Engineer: A methionine at the start of a helix marks this site on ClpS, the ATP-dependent Clp protease adapter protein.

The target sequence is MSKKNDWLDFDQLAEDKVRDALKPPSMYKVMLMNDDYTPMEFVIDVLQKFFSYDVERATQLMLTVHYRGKAICGIFTAEVAETKVAMVNEYARENEHPLLCTLEKA

The starting nanobody is EVQLVESGGGLVQAGGSLRLSCAASGFTLSNGFMGWYRQAPGKQRVVVASIFLSDVKYYPDSVKGRFTISRDNAKNTVYLQMNSLKPEDTAVYYCAKLERLGSDPDHWGQGTQVTVSS

Predicted structure:
């Protein structure tokens, strides 16, 4: 008369795996931070080169960095965000600018 | 030598309009990043408009929809059209050349007084 355990456990495990598989991936904001030394034209170049903005949008984001301290350049998965941050920071240092790109969980 | 000369300030009643001009010399305006700033008595200079390549523009919320920055590259001149003026807009208005993030502009005009009476 008793038996409920084993098949209930399998049903619960299957439902848990389906729920886990439906979770969206964690997303990260990639941001540029203000400083007192980086040329504005360089920031526009970065935004066009690594984030595919046209000149109008890149300039608007640069001005947001300048006047408001930082700007979100895009939102990506963890691996893409880490790659963008590394590429931007390497490019800035190659050009002898202190511009800082960071990431933060969205 | 970079020089910026503002003109067009004056006394105007609330709800009125003024157009400021900034004549630039010592550089080509089409390659410059320019801003208008204002300073009310006892306060810091703050940006009210900026203009960049392809006439990309930036305005703080306090003036958005009322102020318009523009330029005439042939005259090497930047303009600020100010509409629906309020007494709170009373300040000395400065034209400035921007070059780097975060820093105050390296070059300023002498300023032009705008006074808005109620």
């Amino acid at each position: 008369m008793s038996k409920k355990n084993d098949w209930l456990d399998f049903d619960q495990l299957a439902e848990d795996k389906v729920r886990d598989a439906l979770k969206p991936p964690s997303m990260y904001k990639v941001m540029l931070m203000n400083d007192d030394y980086t040329p504005m034209e360089f920031v526009i170049d970065v935004l066009q080169k690594f984030f595919s903005y046209d000149v109008e949008r890149a300039t608007q984001l640069m001005l947001t960095v300048h006047y408001r301290g930082k700007a979100i350049c895009g939102i990506f998965t963890a691996e893409v965000a880490e790659t963008k941050v590394a590429m931007v920071n390497e490019y800035a240092r190659e050009n002898e600018h202190p511009l800082l790109c960071t990431l933060e969980k969205a | 030598e970079v020089q910026l000369v503002e003109s067009g300030g004056g006394l105007v009643q609330a709800g009125g309009s003024l157009r400021l001009s900034c004549a630039a010399s010592g550089f080509t305006l089409s390659n410059g990043f320019m801003g208008w700033y204002r300073q009310a008595p006892g306060k810091q200079r703050v940006v009210v408009a900026s203009i960049f390549l392809s006439d990309v523009k930036y305005y703080p919320d306090s003036v958005k929809g009322r102020f318009t920055i523009s330029r005439d590259n042939a005259k090497n001149t930047v303009y600020l059209q100010m509409n629906s003026l309020k007494p709170e807009d009373t300040a000395v208005y400065y034209c400035a050349k921007l070059e780097r993030l975060g820093s105050d502009p390296d070059h300023w005009g002498q300023g032009t007084q705008v006074t808005v009476s109620s």

Analyst: That is the target's Met40, numbering each chain sequentially rather than by an antibody scheme. All structures and binding changes here are computed, not measured.

Engineer: The binder's Phe33, in CDR1, rests on target Met40 and Glu41. Is binding gained or reduced with F33R?

Analyst: Sharply reduced, in the prediction. No reliable pose emerges, but a charged group probably suits the methionine less than a ring does.

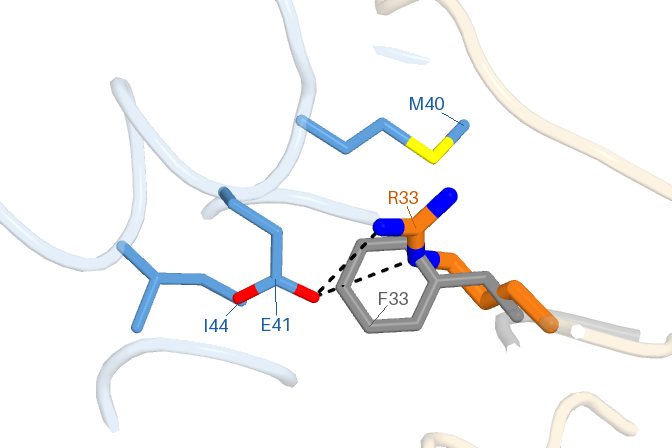
F33R near target Met40, Glu41 and Ile44, with the old side chain gray, the new one orange and target residues blue. Dashes in these pictures mark polar contacts in a single prediction; a bond that most other predictions lack is treated as absent in the text.

Engineer: Arg100, in CDR3, touches target Tyr37 and Pro39 and hydrogen-bonds to that tyrosine's backbone. Is R100K bad news for binding?

Analyst: No, the predicted news is neutral. Lysine keeps only the Tyr37 packing, suggesting the hydrogen bond is dispensable. The parent sequence keeps arginine.

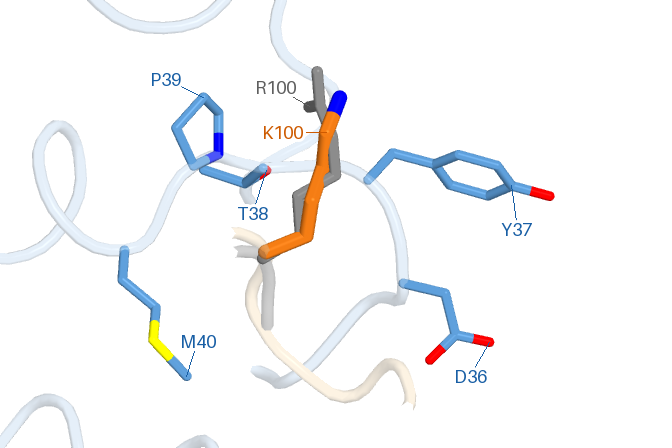
R100K beside target Tyr37 and Pro39.

Engineer: Ser50, in CDR2, touches and hydrogen-bonds to target Tyr67. What does S50F do to binding?

Analyst: It greatly weakens predicted binding. The ring reaches target Leu63 and Tyr67, but the hydrogen bond goes, and the binder's Tyr58 and Leu101 lose contacts. Its bulk may unsettle the fit.

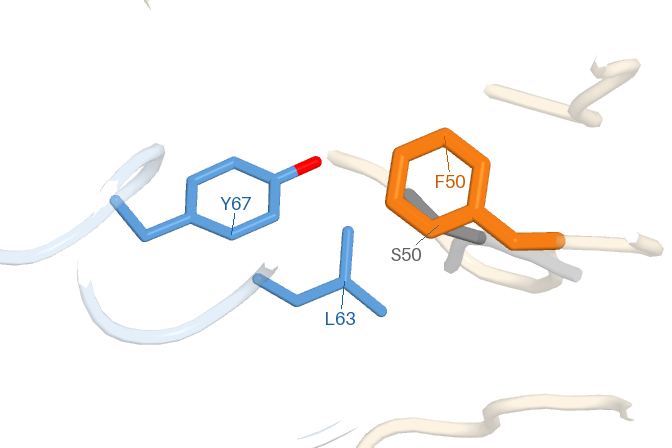
S50F with target Leu63 and Tyr67.

Engineer: Ser54, in CDR2, only grazes target Val55. Is binding gained or reduced with S54A?

Analyst: Gained, as modelled, so it enters the parent sequence. Alanine meets target Glu56 and binder Leu53 settles on target Val55, although the binder's Tyr37 loses its hydrogen bond to target Tyr67. A small nonpolar group may seat the loop better against this helix.

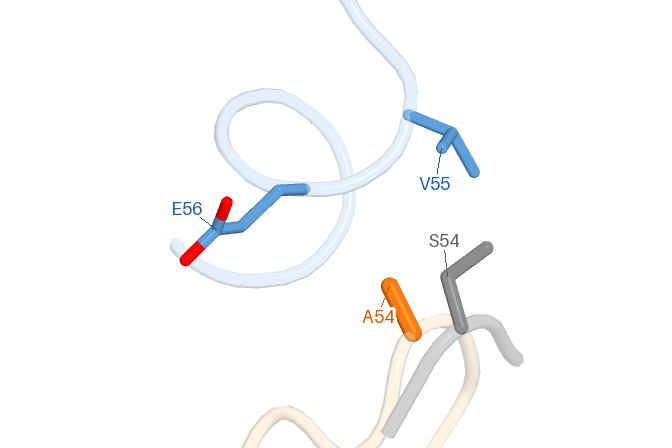
S54A beside target Val55 and Glu56.

Engineer: Val56, in CDR2, lies against target Glu56, Thr59 and Gln60. Real talk, is V56H bad news?

Analyst: Yes, predicted binding suffers. Histidine keeps Thr59 and Gln60 but loses Glu56, so compact valine probably matches the helix surface better.

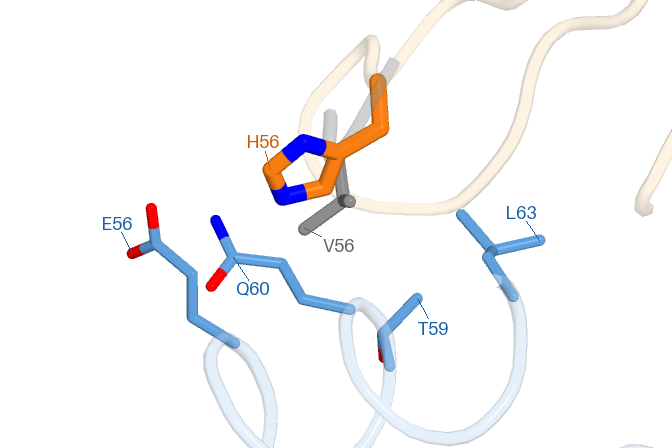
V56H with target Glu56, Thr59 and Gln60.

Engineer: Glu99, in CDR3, makes a backbone-to-backbone hydrogen bond with target Met40. What does E99P do?

Analyst: It weakens computed binding severely, leaving no trustworthy pose. Proline lacks an amide hydrogen and restricts the backbone, either of which could spoil that pairing.

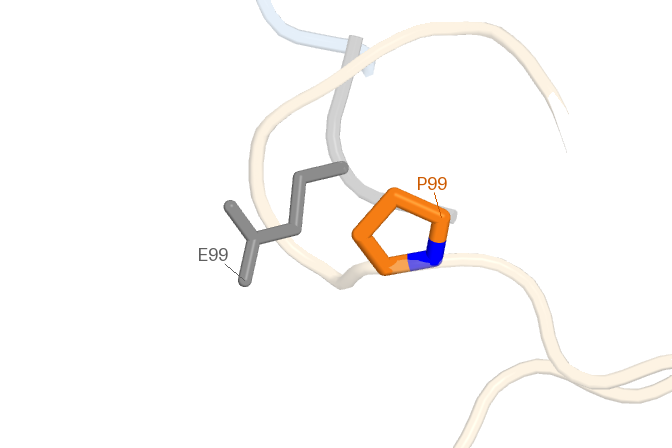
E99P, with no target residue near enough to draw.

Engineer: Tyr58, in CDR2, leans on target Tyr67. Is binding gained or reduced with Y58L?

Analyst: Reduced, by prediction, even though leucine touches both target Leu63 and Tyr67. An aromatic ring may be the better partner for that tyrosine.

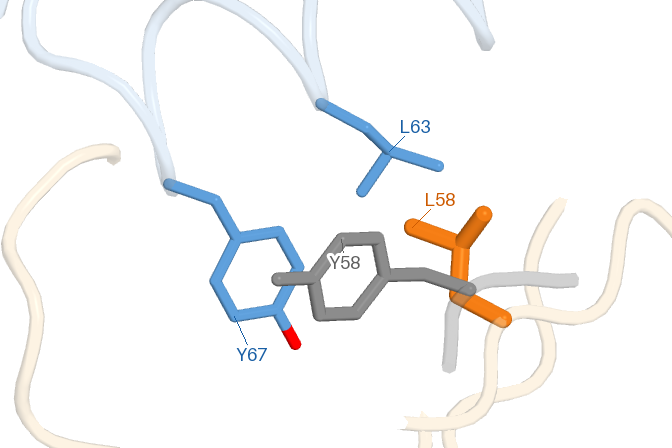
Y58L beside target Leu63 and Tyr67.

Engineer: Binder Ser50 still hydrogen-bonds to target Tyr67. Is S50M bad news?

Analyst: Yes, modelled binding drops. Methionine touches Tyr67 without the hydrogen bond. Together with the phenylalanine mutant, this suggests a place for a small polar residue.

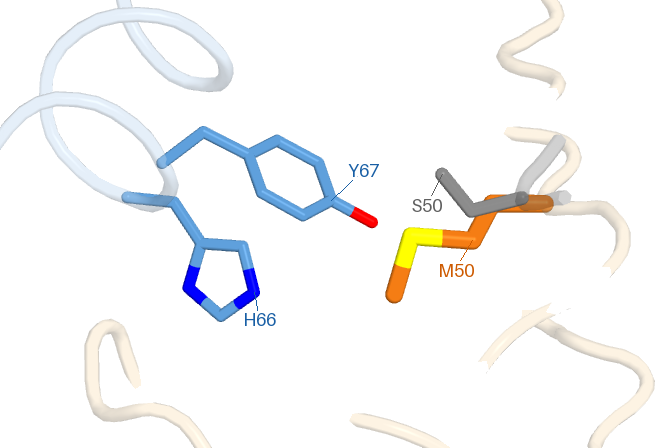
S50M near target His66 and Tyr67.

Engineer: The backbone of Gly102, in CDR3, hydrogen-bonds to target Asn34, Asp35 and His66. What does G102Y do?

Analyst: Predicted binding becomes far weaker, and the mutant cannot be placed with confidence. This closely held stretch probably has no room for a ring, or needs glycine's backbone angles.

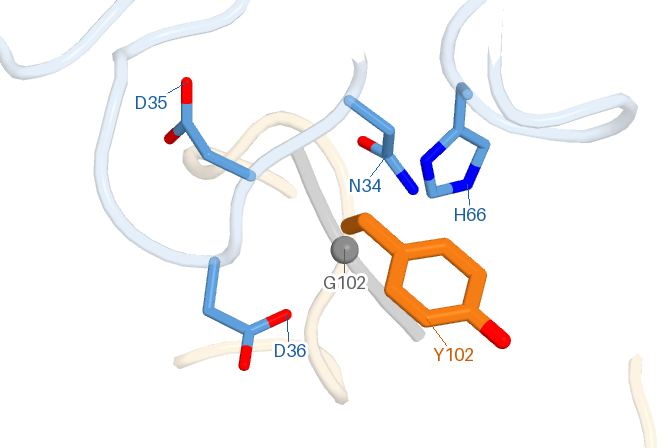
G102Y among target Asn34, Asp35 and His66.

Engineer: Binder Arg100 now touches target Tyr37 and Thr38, still bonding to the tyrosine's backbone. Is binding gained or reduced with R100D?

Analyst: Greatly reduced, as computed. There is no dependable pose, but the target's nearby Asp36 and Glu41 plausibly repel another negative charge.

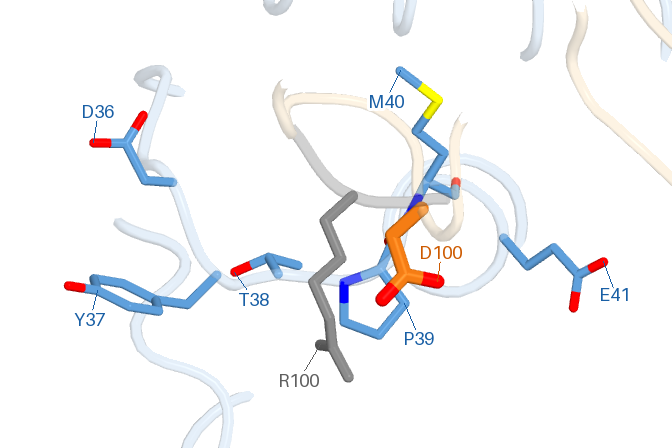
R100D laid onto the parent sequence's pose, near target Asp36, Tyr37 and Glu41.

Engineer: Ser103, in CDR3, just brushes target Asp36 and His66. Is S103G bad news?

Analyst: No, good news: predicted binding rises, and the parent sequence takes the mutation. Glycine's backbone hydrogen-bonds to Asp36, while the backbone bond to His66 passes from binder Gly102 to Leu101, which loses some packing. Added flexibility may let the loop settle better.

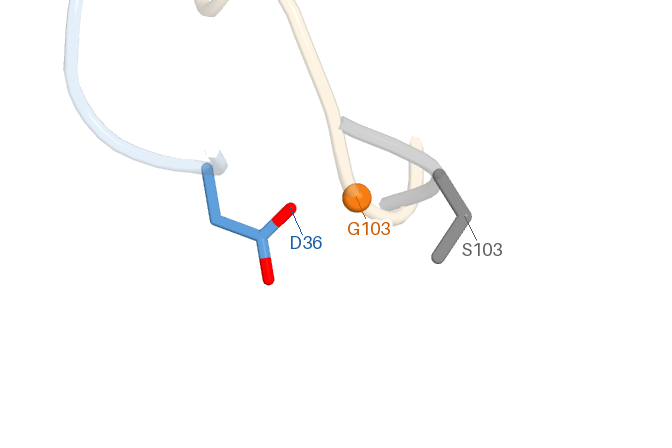
S103G beside target Asp36.

Engineer: Binder Tyr58 still rests on target Tyr67. What does Y58F do?

Analyst: Nothing notable; modelled binding holds steady. Phenylalanine keeps the contact, so the ring seems to matter more than the hydroxyl. Tyrosine stays.

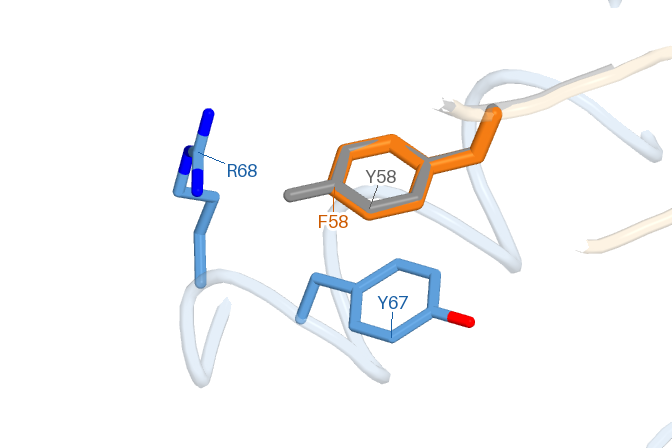
Y58F with target Tyr67 and Arg68.

Engineer: Leu53, in CDR2, contacts target Ile44 and Val55. Is binding gained or reduced with L53Y?

Analyst: Neither; it's essentially unchanged in the prediction, so leucine stays. Tyrosine keeps both contacts and adds packing and a hydrogen bond with target Glu41, which may only replace bonds to water.

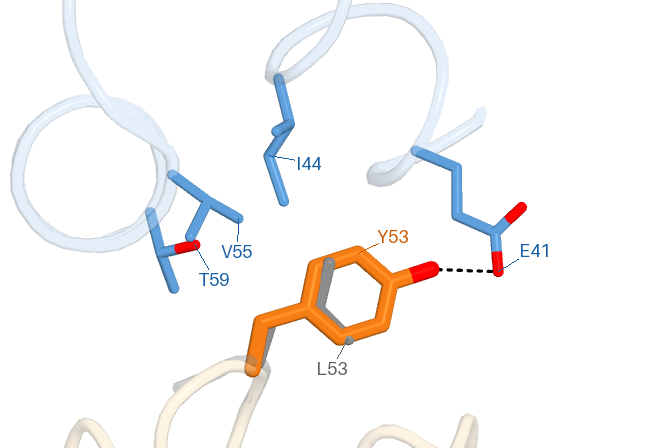
L53Y near target Glu41, Ile44 and Val55.

Engineer: Binder Arg100 at this point touches target Tyr37 and bonds to its backbone. Is R100I bad news?

Analyst: Yes, expected binding suffers. Isoleucine lies along the target from Asp36 to Pro39 but has neither the hydrogen bond nor the charge. Since lysine loses that bond harmlessly, charge is the likelier cause.

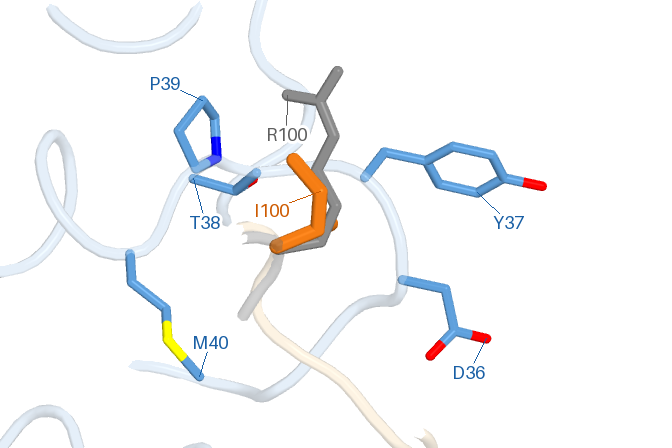
R100I along target Asp36, Tyr37, Thr38 and Pro39.

Engineer: Leu98, in CDR3, sits against target Met40 and His66. What does L98Y do?

Analyst: Predicted binding holds about steady, and leucine remains. Tyrosine retains both contacts and hydrogen-bonds to target Tyr67, perhaps just repaying the cost of taking its hydroxyl out of water.

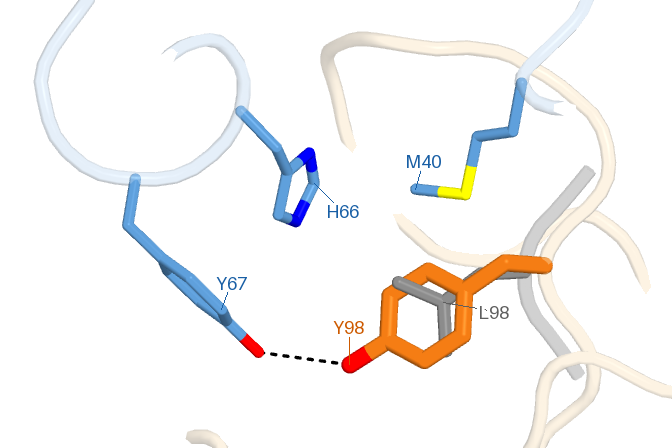
L98Y with target Met40, His66 and Tyr67.

Engineer: Phe52, in CDR2, presses on target Met40, Thr59, Met62 and Leu63. Is binding gained or reduced with F52G?

Analyst: Gained, as predicted, and it joins the parent sequence. Glycine merely skims Thr59, while binder Phe33 leaves target Glu41 and Ile44 for Met62. The contacts don't readily explain the gain, though removing the ring might relieve crowding.

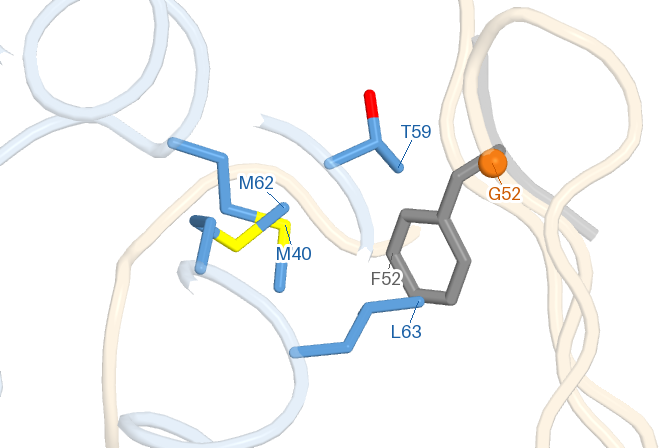
F52G among target Met40, Thr59, Met62 and Leu63.

Engineer: Which design comes out best overall?

Analyst: F52G+S54A+S103G, with a confidently modelled interface and far better predicted binding than the start.

Its sequence is EVQLVESGGGLVQAGGSLRLSCAASGFTLSNGFMGWYRQAPGKQRVVVASIGLADVKYYPDSVKGRFTISRDNAKNTVYLQMNSLKPEDTAVYYCAKLERLGGDPDHWGQGTQVTVSS

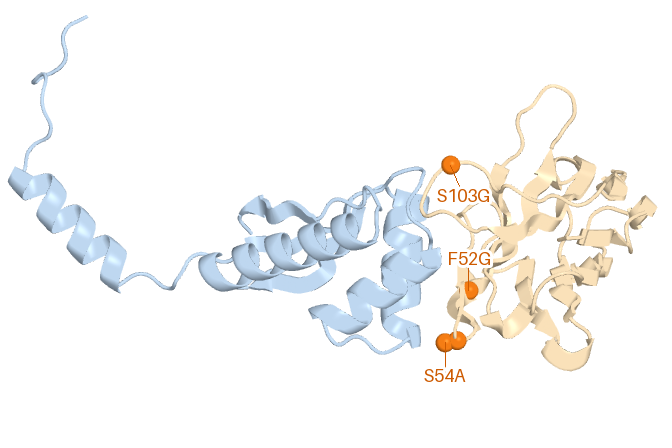
The whole final complex, target pale blue and binder pale orange, with F52G+S54A+S103G as orange spheres.

Engineer: So what does this target want from a binder?

Analyst: The predictions favor a CDR3 whose backbone hydrogen-bonds along the target from Asn34 to Met40. Within it, Leu101, never mutated here, nestles against target Val43, Met62 and Val65. That loop does best with glycine at 102 and 103 and a positive charge at 100.

Around it, binder Phe33 and Leu98 cover target Met40, while a small hydrogen-bonding residue at 50 and an aromatic ring at 58 hold target Tyr67. Along the helix carrying target Thr59, the binder fares best with compact residues: Gly52, Ala54 and Val56.

In the binder, the predictions argue against arginine at 33, bulk at 50 or 102, histidine at 56, leucine at 58, proline at 99 and loss of the positive charge at 100. Extra hydrogen bonds from tyrosine at 53 or 98 bring no clear computed benefit.